The target is an HTH marR-type domain-containing protein from Streptomycetaceae.

Target sequence: MATPDHPPAAPAAPAESPRAEERIAADLAAVVSLLMRRMRAASSQGALTPSQRAVVGRLYTEGPTTTAALARAELVRPQSMRMILSALEEQALVERAPHPTDGRQVVFSVTEWGRQAIASVRQAKQSWLLDAIDTRLDAAERRTLAEATELLKRLVQE

Starting binder sequence: MDEADEAFERFLERQEKEVPPEDRKDYRIFLRQIFEFAKRLSPGGSAEEIMKAFIRAYNLASFA

A model of the two together, with the target as the first chain:
Amino acid sequence: MATPDHPPAAPAAPAESPRAEERIAADLAAVVSLLMRRMRAASSQGALTPSQRAVVGRLYTEGPTTTAALARAELVRPQSMRMILSALEEQALVERAPHPTDGRQVVFSVTEWGRQAIASVRQAKQSWLLDAIDTRLDAAERRTLAEATELLKRLVQE
Amino acid sequence: MDEADEAFERFLERQEKEVPPEDRKDYRIFLRQIFEFAKRLSPGGSAEEIMKAFIRAYNLASFA
Repeated sequence: MATPDHPPAAPAAPAESPRAEERIAADLAAVVSLLMRRMRAASSQGALTPSQRAVVGRLYTEGPTTTAALARAELVRPQSMRMILSALEEQALVERAPHPTDGRQVVFSVTEWGRQAIASVRQAKQSWLLDAIDTRLDAAERRTLAEATELLKRLVQE
Repeated sequence: MDEADEAFERFLERQEKEVPPEDRKDYRIFLRQIFEFAKRLSPGGSAEEIMKAFIRAYNLASFA
């Protein structure tokens, strides 16, 4: 039998290293990008155009809005906005109703079905992550992840 | 398997071919959860009605 060879460890004074905070920021950005890609990869085949997504998003967050206001907000002509809204209406995602102060005008809003579908799709996007947490992490690691999530919340708040 | 389930499986088989092989497991889980949502909102619905609801919800995937 032979004794293991222990090469001498030459101490090296490394060149100036990045600060620990710089490494944490880089690693976190990379991991967040990977997580977002996994969620988007599951849903990359969605059929809504970028314009349709923007309009649905605005209606969802801001509530009932007229065609003219949407066209101004999205920087498109009213005719173009009418076409976008018509396509969304055909998909049952938005609906029109009389304007509250001018009964000849209409406002558009996300349908109740649309709100439920958005919630269900968001939950479905997270299901792979829940599965990964359940299968890859033990209880102590899940607690650590929960604590890390609280730190992440503090990072994105004001 | 009922008619809606068969229609969904045919759709899934076609769609997953456009997805990289390493992502197909997550993709199937995602689509099945949307399909089950569509079934819950279409009690007693025909296969056509359920699949229309499923496609509408799936179209929101890039937004939500």

Every structure and effect described here comes from comparing computed models, not from measurement.

The first step makes two changes to the binder, I29Y and Y58K. Ile29, in helix 2, only grazes target Ser127, while Tyr58, in helix 3, lies against target Gln45 and hydrogen-bonds to its backbone. Predicted affinity is higher, and both changes are kept. Tyr29 rests on target Trp128 and hydrogen-bonds to its backbone and to Asp131, whereas Lys58 makes little contact. The added aromatic surface is a plausible cause, though neither change is tested alone.

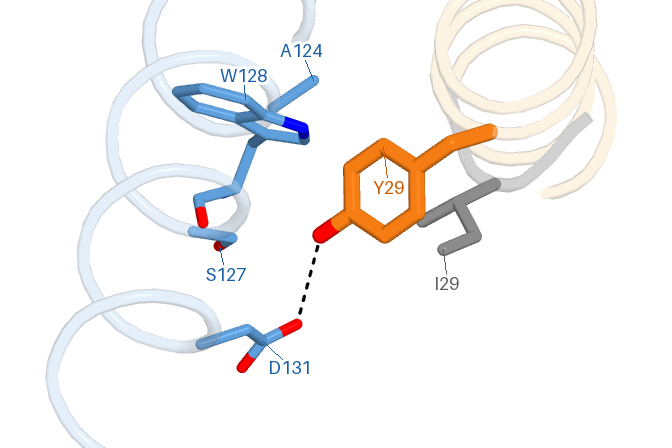
I29Y near target Ser127, Trp128 and Asp131, with the old side chain gray, the new one orange and target residues blue. Here and below, any dashes link polar atoms that lie close in one sampled model; the discussion ignores those that don't recur across predictions.

Next comes L41M, in helix 2, where leucine touches target Trp113. The variant outperforms the best design so far in silico and replaces it. Met41 keeps that contact and adds target Gln116, and binder Phe37 now meets Trp113 too. The longer, flexible side chain probably fits this surface more closely.

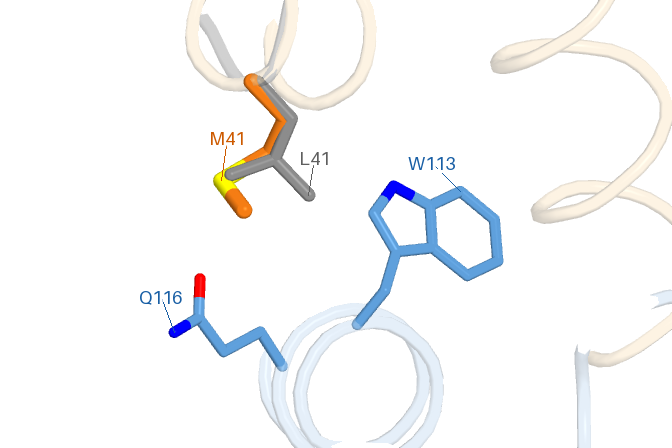
L41M beside target Trp113 and Gln116.

Step 3 combines E22D, Y27W and R56K. Binder Glu22 forms a salt bridge with target Arg37, Tyr27 contacts target Ala41, Ala42 and Gln45, and Arg56 contacts target Ala92 and Trp113. Predicted affinity is lower, so none is retained. The shorter Asp22 loses the bridge, Trp27 touches only Ala41, and Lys56 trades Ala92 for Gln91. Any of these could contribute.

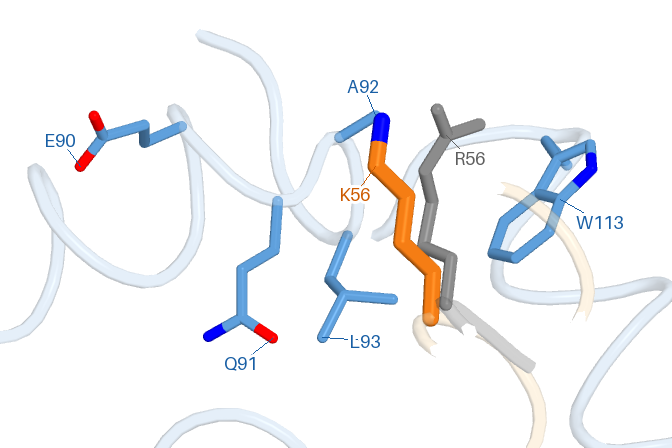
R56K with target Gln91, Ala92 and Trp113.

L60K alters a helix 3 leucine nestled among target Leu93, Ala117 and Ile118. This design underperforms by a wide margin in silico and is dropped. It yields no reliable bound structure, probably because a charged amine is poorly accommodated in so nonpolar a site.

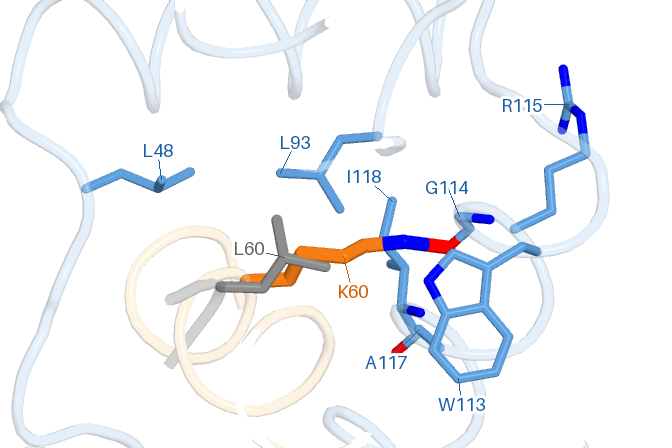
L60K among target Leu93, Ala117 and Ile118.

Step 5 pairs D26A with F30Y in helix 2. Asp26 forms a salt bridge with target Arg38 and a hydrogen bond with Trp128, and Phe30 sits against target Met39, Ala124, Lys125 and Trp128. Predicted affinity is much lower, and the pair is discarded. Ala26 can make neither polar interaction, while Tyr30 exchanges Met39 and Trp128 for Ala42 and Val121. Either the lost charge or the added hydroxyl may be responsible.

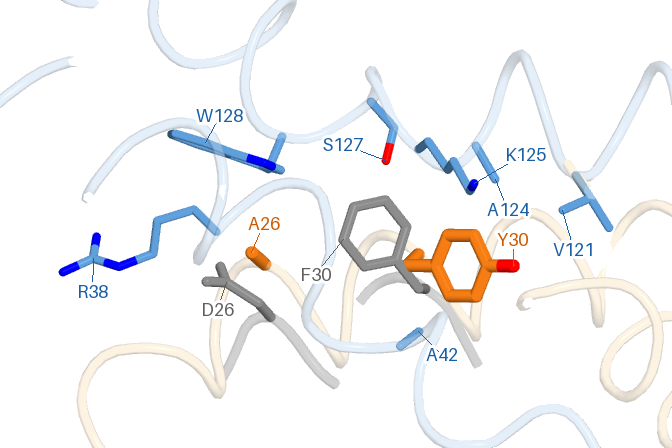
F30Y and D26A near target Arg38, Ala124, Lys125 and Trp128.

D26Q, F37L and R56K follow together. Binder Asp26 and Arg56 have the contacts already described, and Phe37, in helix 2, covers target Trp113, Gln116, Ala117 and Ser120. The combination underperforms severely in silico and is set aside. No bound arrangement is predicted with confidence. Removing both a salt bridge and a broad aromatic contact may be too costly, but the effects cannot be separated.

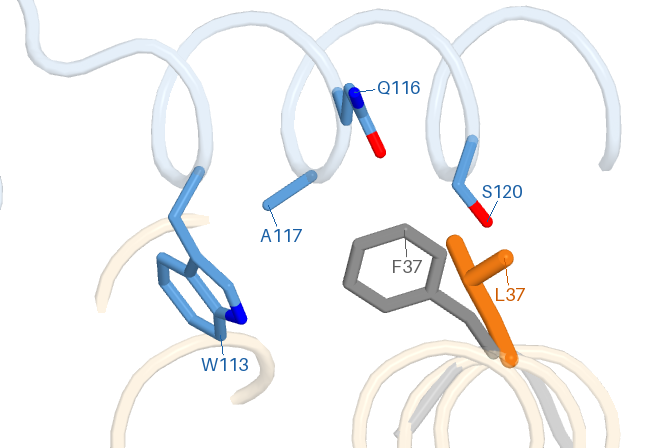
F37L, laid onto the earlier design's pose, with target Trp113, Gln116, Ala117 and Ser120.

Step 7 introduces V19A and A64D. Loop residue Val19 has no persistent target contact, while the C-terminal Ala64 touches target Val121 and Arg122 and makes a backbone hydrogen bond to Lys125. Predicted affinity is essentially unchanged, and the best design so far stands. Ala19 also stays clear of the target, and Asp64 makes only a backbone hydrogen bond to Arg122, with no salt bridge.

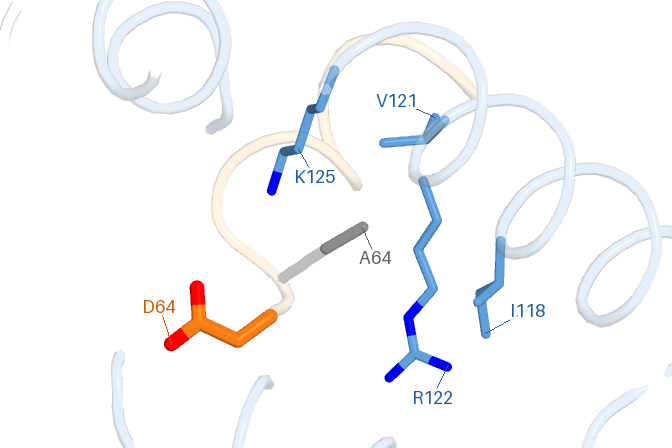
A64D near target Val121, Arg122 and Lys125.

In the same terminal loop, S62D replaces a serine that touches target Ser43. Predicted affinity is higher, and the change is carried forward. Asp62 still meets Ser43, adds target Gly46 and forms a salt bridge with Arg53. Pairing a carboxylate with that positive charge is the likely benefit.

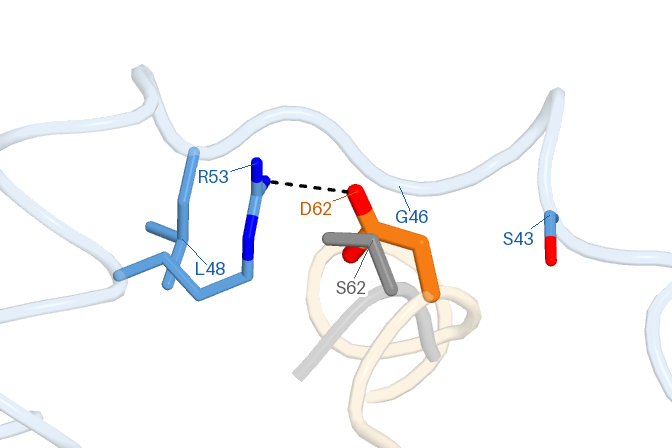
S62D with target Ser43, Gly46 and Arg53.

Step 9 tests F37M alone, at the binder ring spanning target Trp113, Gln116, Ala117 and Ser120. With predicted affinity far lower, phenylalanine stays. Met37 reaches only Ala117 and Ser120, suggesting that a slender hydrophobic chain cannot substitute for the broad, flat ring.

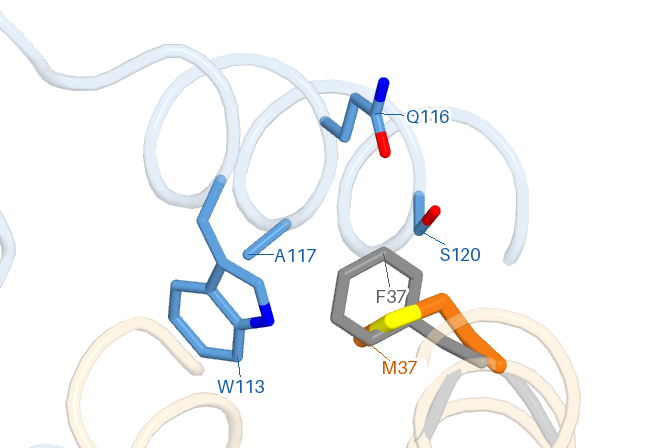
F37M against target Trp113, Gln116, Ala117 and Ser120.

Y27W is then tried by itself. Binder Tyr27 now contacts target Ala42 and Gln45 and hydrogen-bonds to the latter. The variant underperforms in silico and is not kept. Trp27 touches only target Ala41, so the bulkier ring seems to fit this loop less well, which may also explain part of step 3.

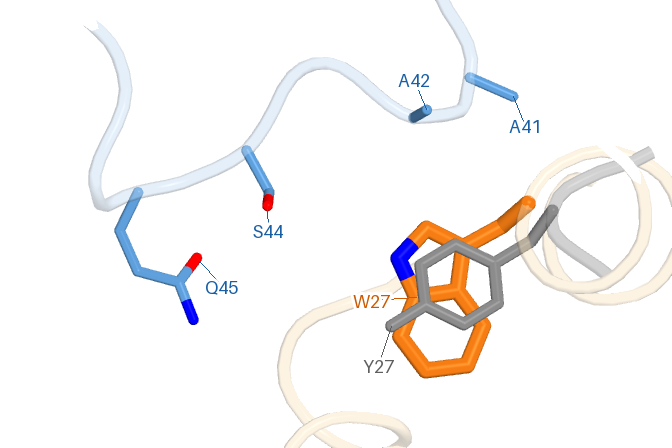
Y27W beside target Ala41, Ala42 and Gln45.

Step 11 is N59L, in helix 3, where asparagine touches target Ala47 and shares a backbone hydrogen bond with it. The result outperforms its parent in silico and becomes the best design so far. Leu59 contacts target Ala47, Leu48 and Gln91, and the backbone bond shifts to Leu48. A nonpolar side chain probably suits this largely hydrophobic patch better than an amide.

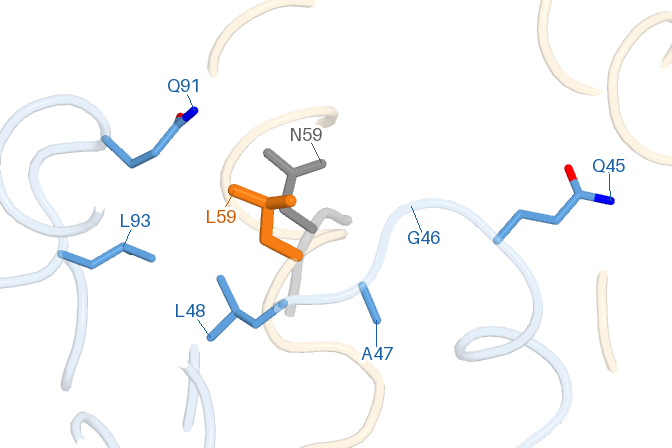
N59L among target Ala47, Leu48 and Gln91.

E18L, Q33N and F63I arrive together. Binder Glu18 brushes target Gln45, and Gln33 touches target Ala124. Phe63 lies against target Arg53, Val56, Gly57 and Ile118, with a backbone hydrogen bond to Lys125. The variant performs about equally in silico and is not adopted. Leu18 and Asn33 reproduce the old contacts, and Ile63 retains Arg53, Val56 and Ile118, hinting that another sizeable hydrophobic residue can serve here.

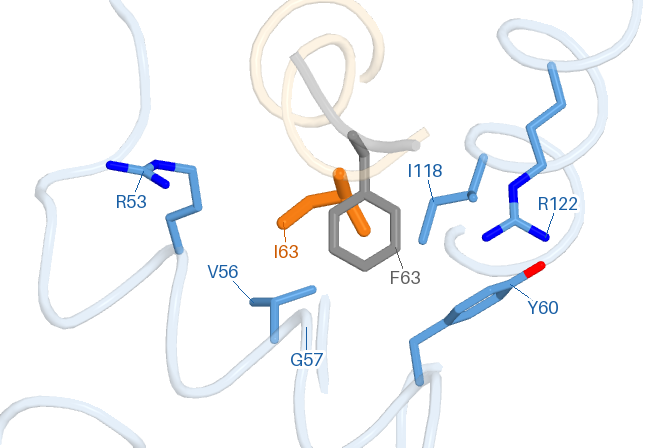
F63I with target Arg53, Val56, Gly57 and Ile118.

Step 13 applies E18D and L31Y. Binder Glu18 is marginal to the interface, and Leu31, in helix 2, touches target Ala42. Predicted affinity is lower, and both are rejected. Asp18 loses its faint contact, while Tyr31 keeps Ala42 and gains hydrogen bonds to its backbone and to target Ser44. These contacts do not explain the decline.

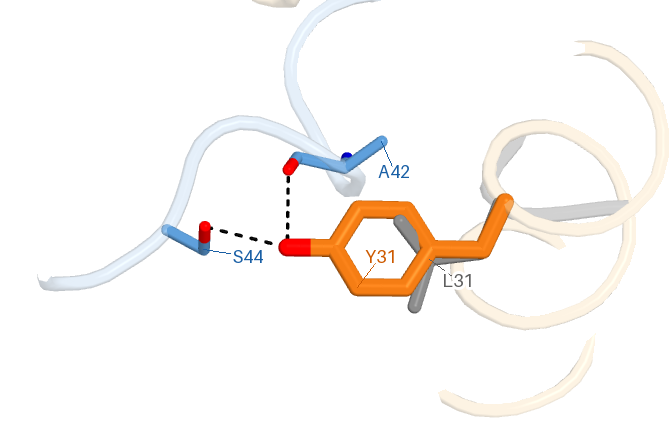
L31Y next to target Ala42 and Ser44.

The next step joins D26E, F37N and R56F. Binder Asp26 pairs with target Arg38, Phe37 covers its patch from Trp113 to Ser120, and Arg56 touches target Ala92 and Trp113. The design underperforms greatly in silico and is abandoned. Glu26 preserves the salt bridge and Phe56 spreads onto target Leu93, Gly114 and Ala117, but Asn37 retains only Ser120, with a hydrogen bond. Given step 9, the missing ring is the leading suspect.

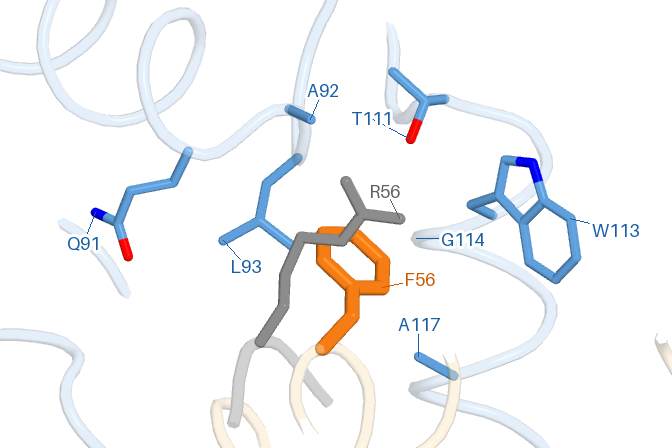
R56F near target Ala92, Leu93, Trp113, Gly114 and Ala117.

Step 15 comprises Y29W, L60H and F63T. Binder Tyr29 rests on target Trp128, Leu60 on Leu93 and Ile118, and Phe63 on Arg53, Val56, Gly57 and Ile118. Predicted affinity is much lower, and nothing is carried forward. Trp29 and His60 keep the old contacts, adding target Ala124 and Ala117 respectively, but Thr63 holds only Arg53. Lost packing at 63 and added polarity at 60 are both plausible causes.

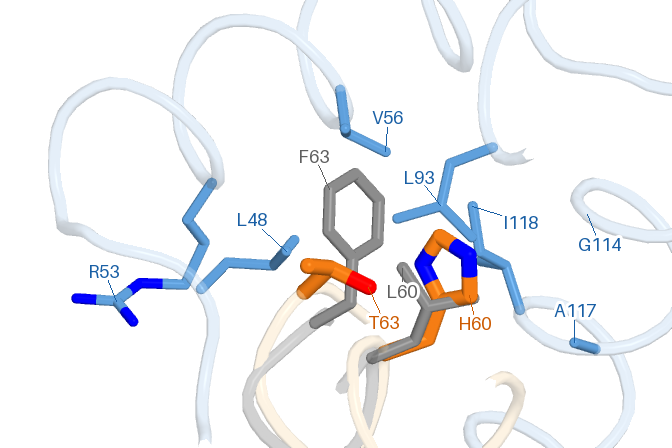
F63T and L60H with target Arg53, Val56, Leu93 and Ile118.

D26Y and F37Y again alter the binder's partner for target Arg38 and its ring beside target Trp113. Here predicted affinity is far lower, so the best design so far remains. Tyr26 touches Arg38 and Trp128 without a salt bridge. Tyr37 hydrogen-bonds to the backbone of target Ala117 but leaves Trp113. Either loss could matter, and the new bond apparently does not compensate.

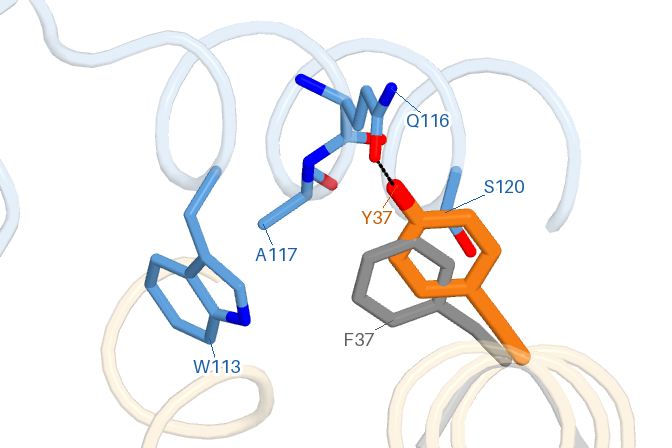
F37Y with target Trp113, Gln116, Ala117 and Ser120.

Step 17 brings F11W, Q33N and A64V. Binder Phe11, in helix 1, has no lasting target contact, Gln33 touches target Ala124, and Ala64 by now only skims target Arg53, Arg122 and Lys125. The variant outperforms the best design so far in silico, and all three changes are kept. Trp11 remains off the interface and Asn33 still touches Ala124. Val64 settles against target Met36, Met39 and Arg40, with a backbone hydrogen bond to Arg122. This added nonpolar contact is the likeliest cause, although it is not isolated.

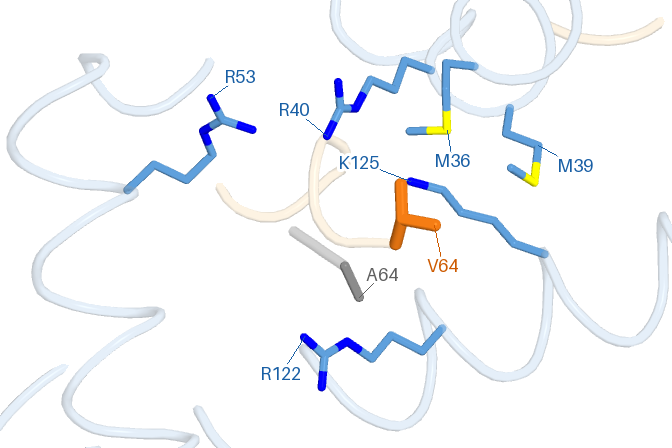
A64V among target Met36, Met39, Arg40 and Arg122.

That design is the best overall, carrying F11W, I29Y, Q33N, L41M, Y58K, N59L, S62D and A64V. Its modelled interface is confident, and its predicted affinity is far higher than that of the starting binder.

Final binder sequence: MDEADEAFERWLERQEKEVPPEDRKDYRYFLRNIFEFAKRMSPGGSAEEIMKAFIRAKLLADFV

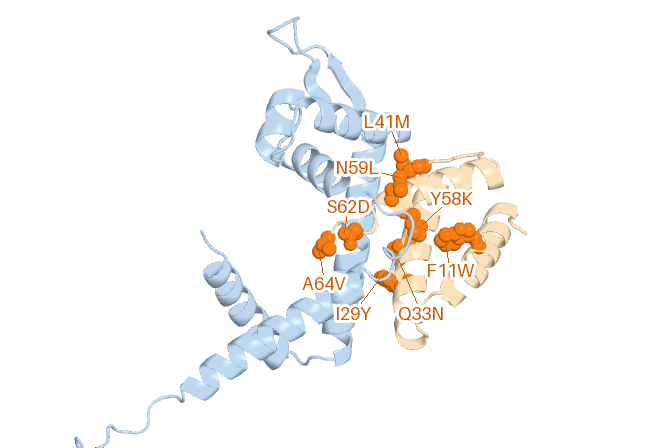
The final complex, with the target pale blue, the binder pale orange and side chains that differ from the start as orange spheres.

For this target, the predictions favor a hydrophobic binder face supported by acidic residues. In helix 2, they favor Phe37 and Met41 against target Trp113 and Gln116, with Tyr29 and Phe30 at target Trp128. In helix 3, they favor Leu59 by target Leu48 and Leu60 by target Leu93 and Ile118. The tail appears to suit nonpolar residues: phenylalanine or perhaps isoleucine at 63, by target Val56, and valine at 64, by target Met36 and Met39. Asp62 pairs with target Arg53 and, in the final model, Arg40. Asp26 pairs with target Arg38, though it is never varied alone.

The predictions disfavor replacing binder Phe37, placing charge at position 60 and enlarging Tyr27 to tryptophan. Evidence from combined changes also cautions against histidine at 60, threonine at 63 and trading nonpolar packing for extra hydrogen bonds.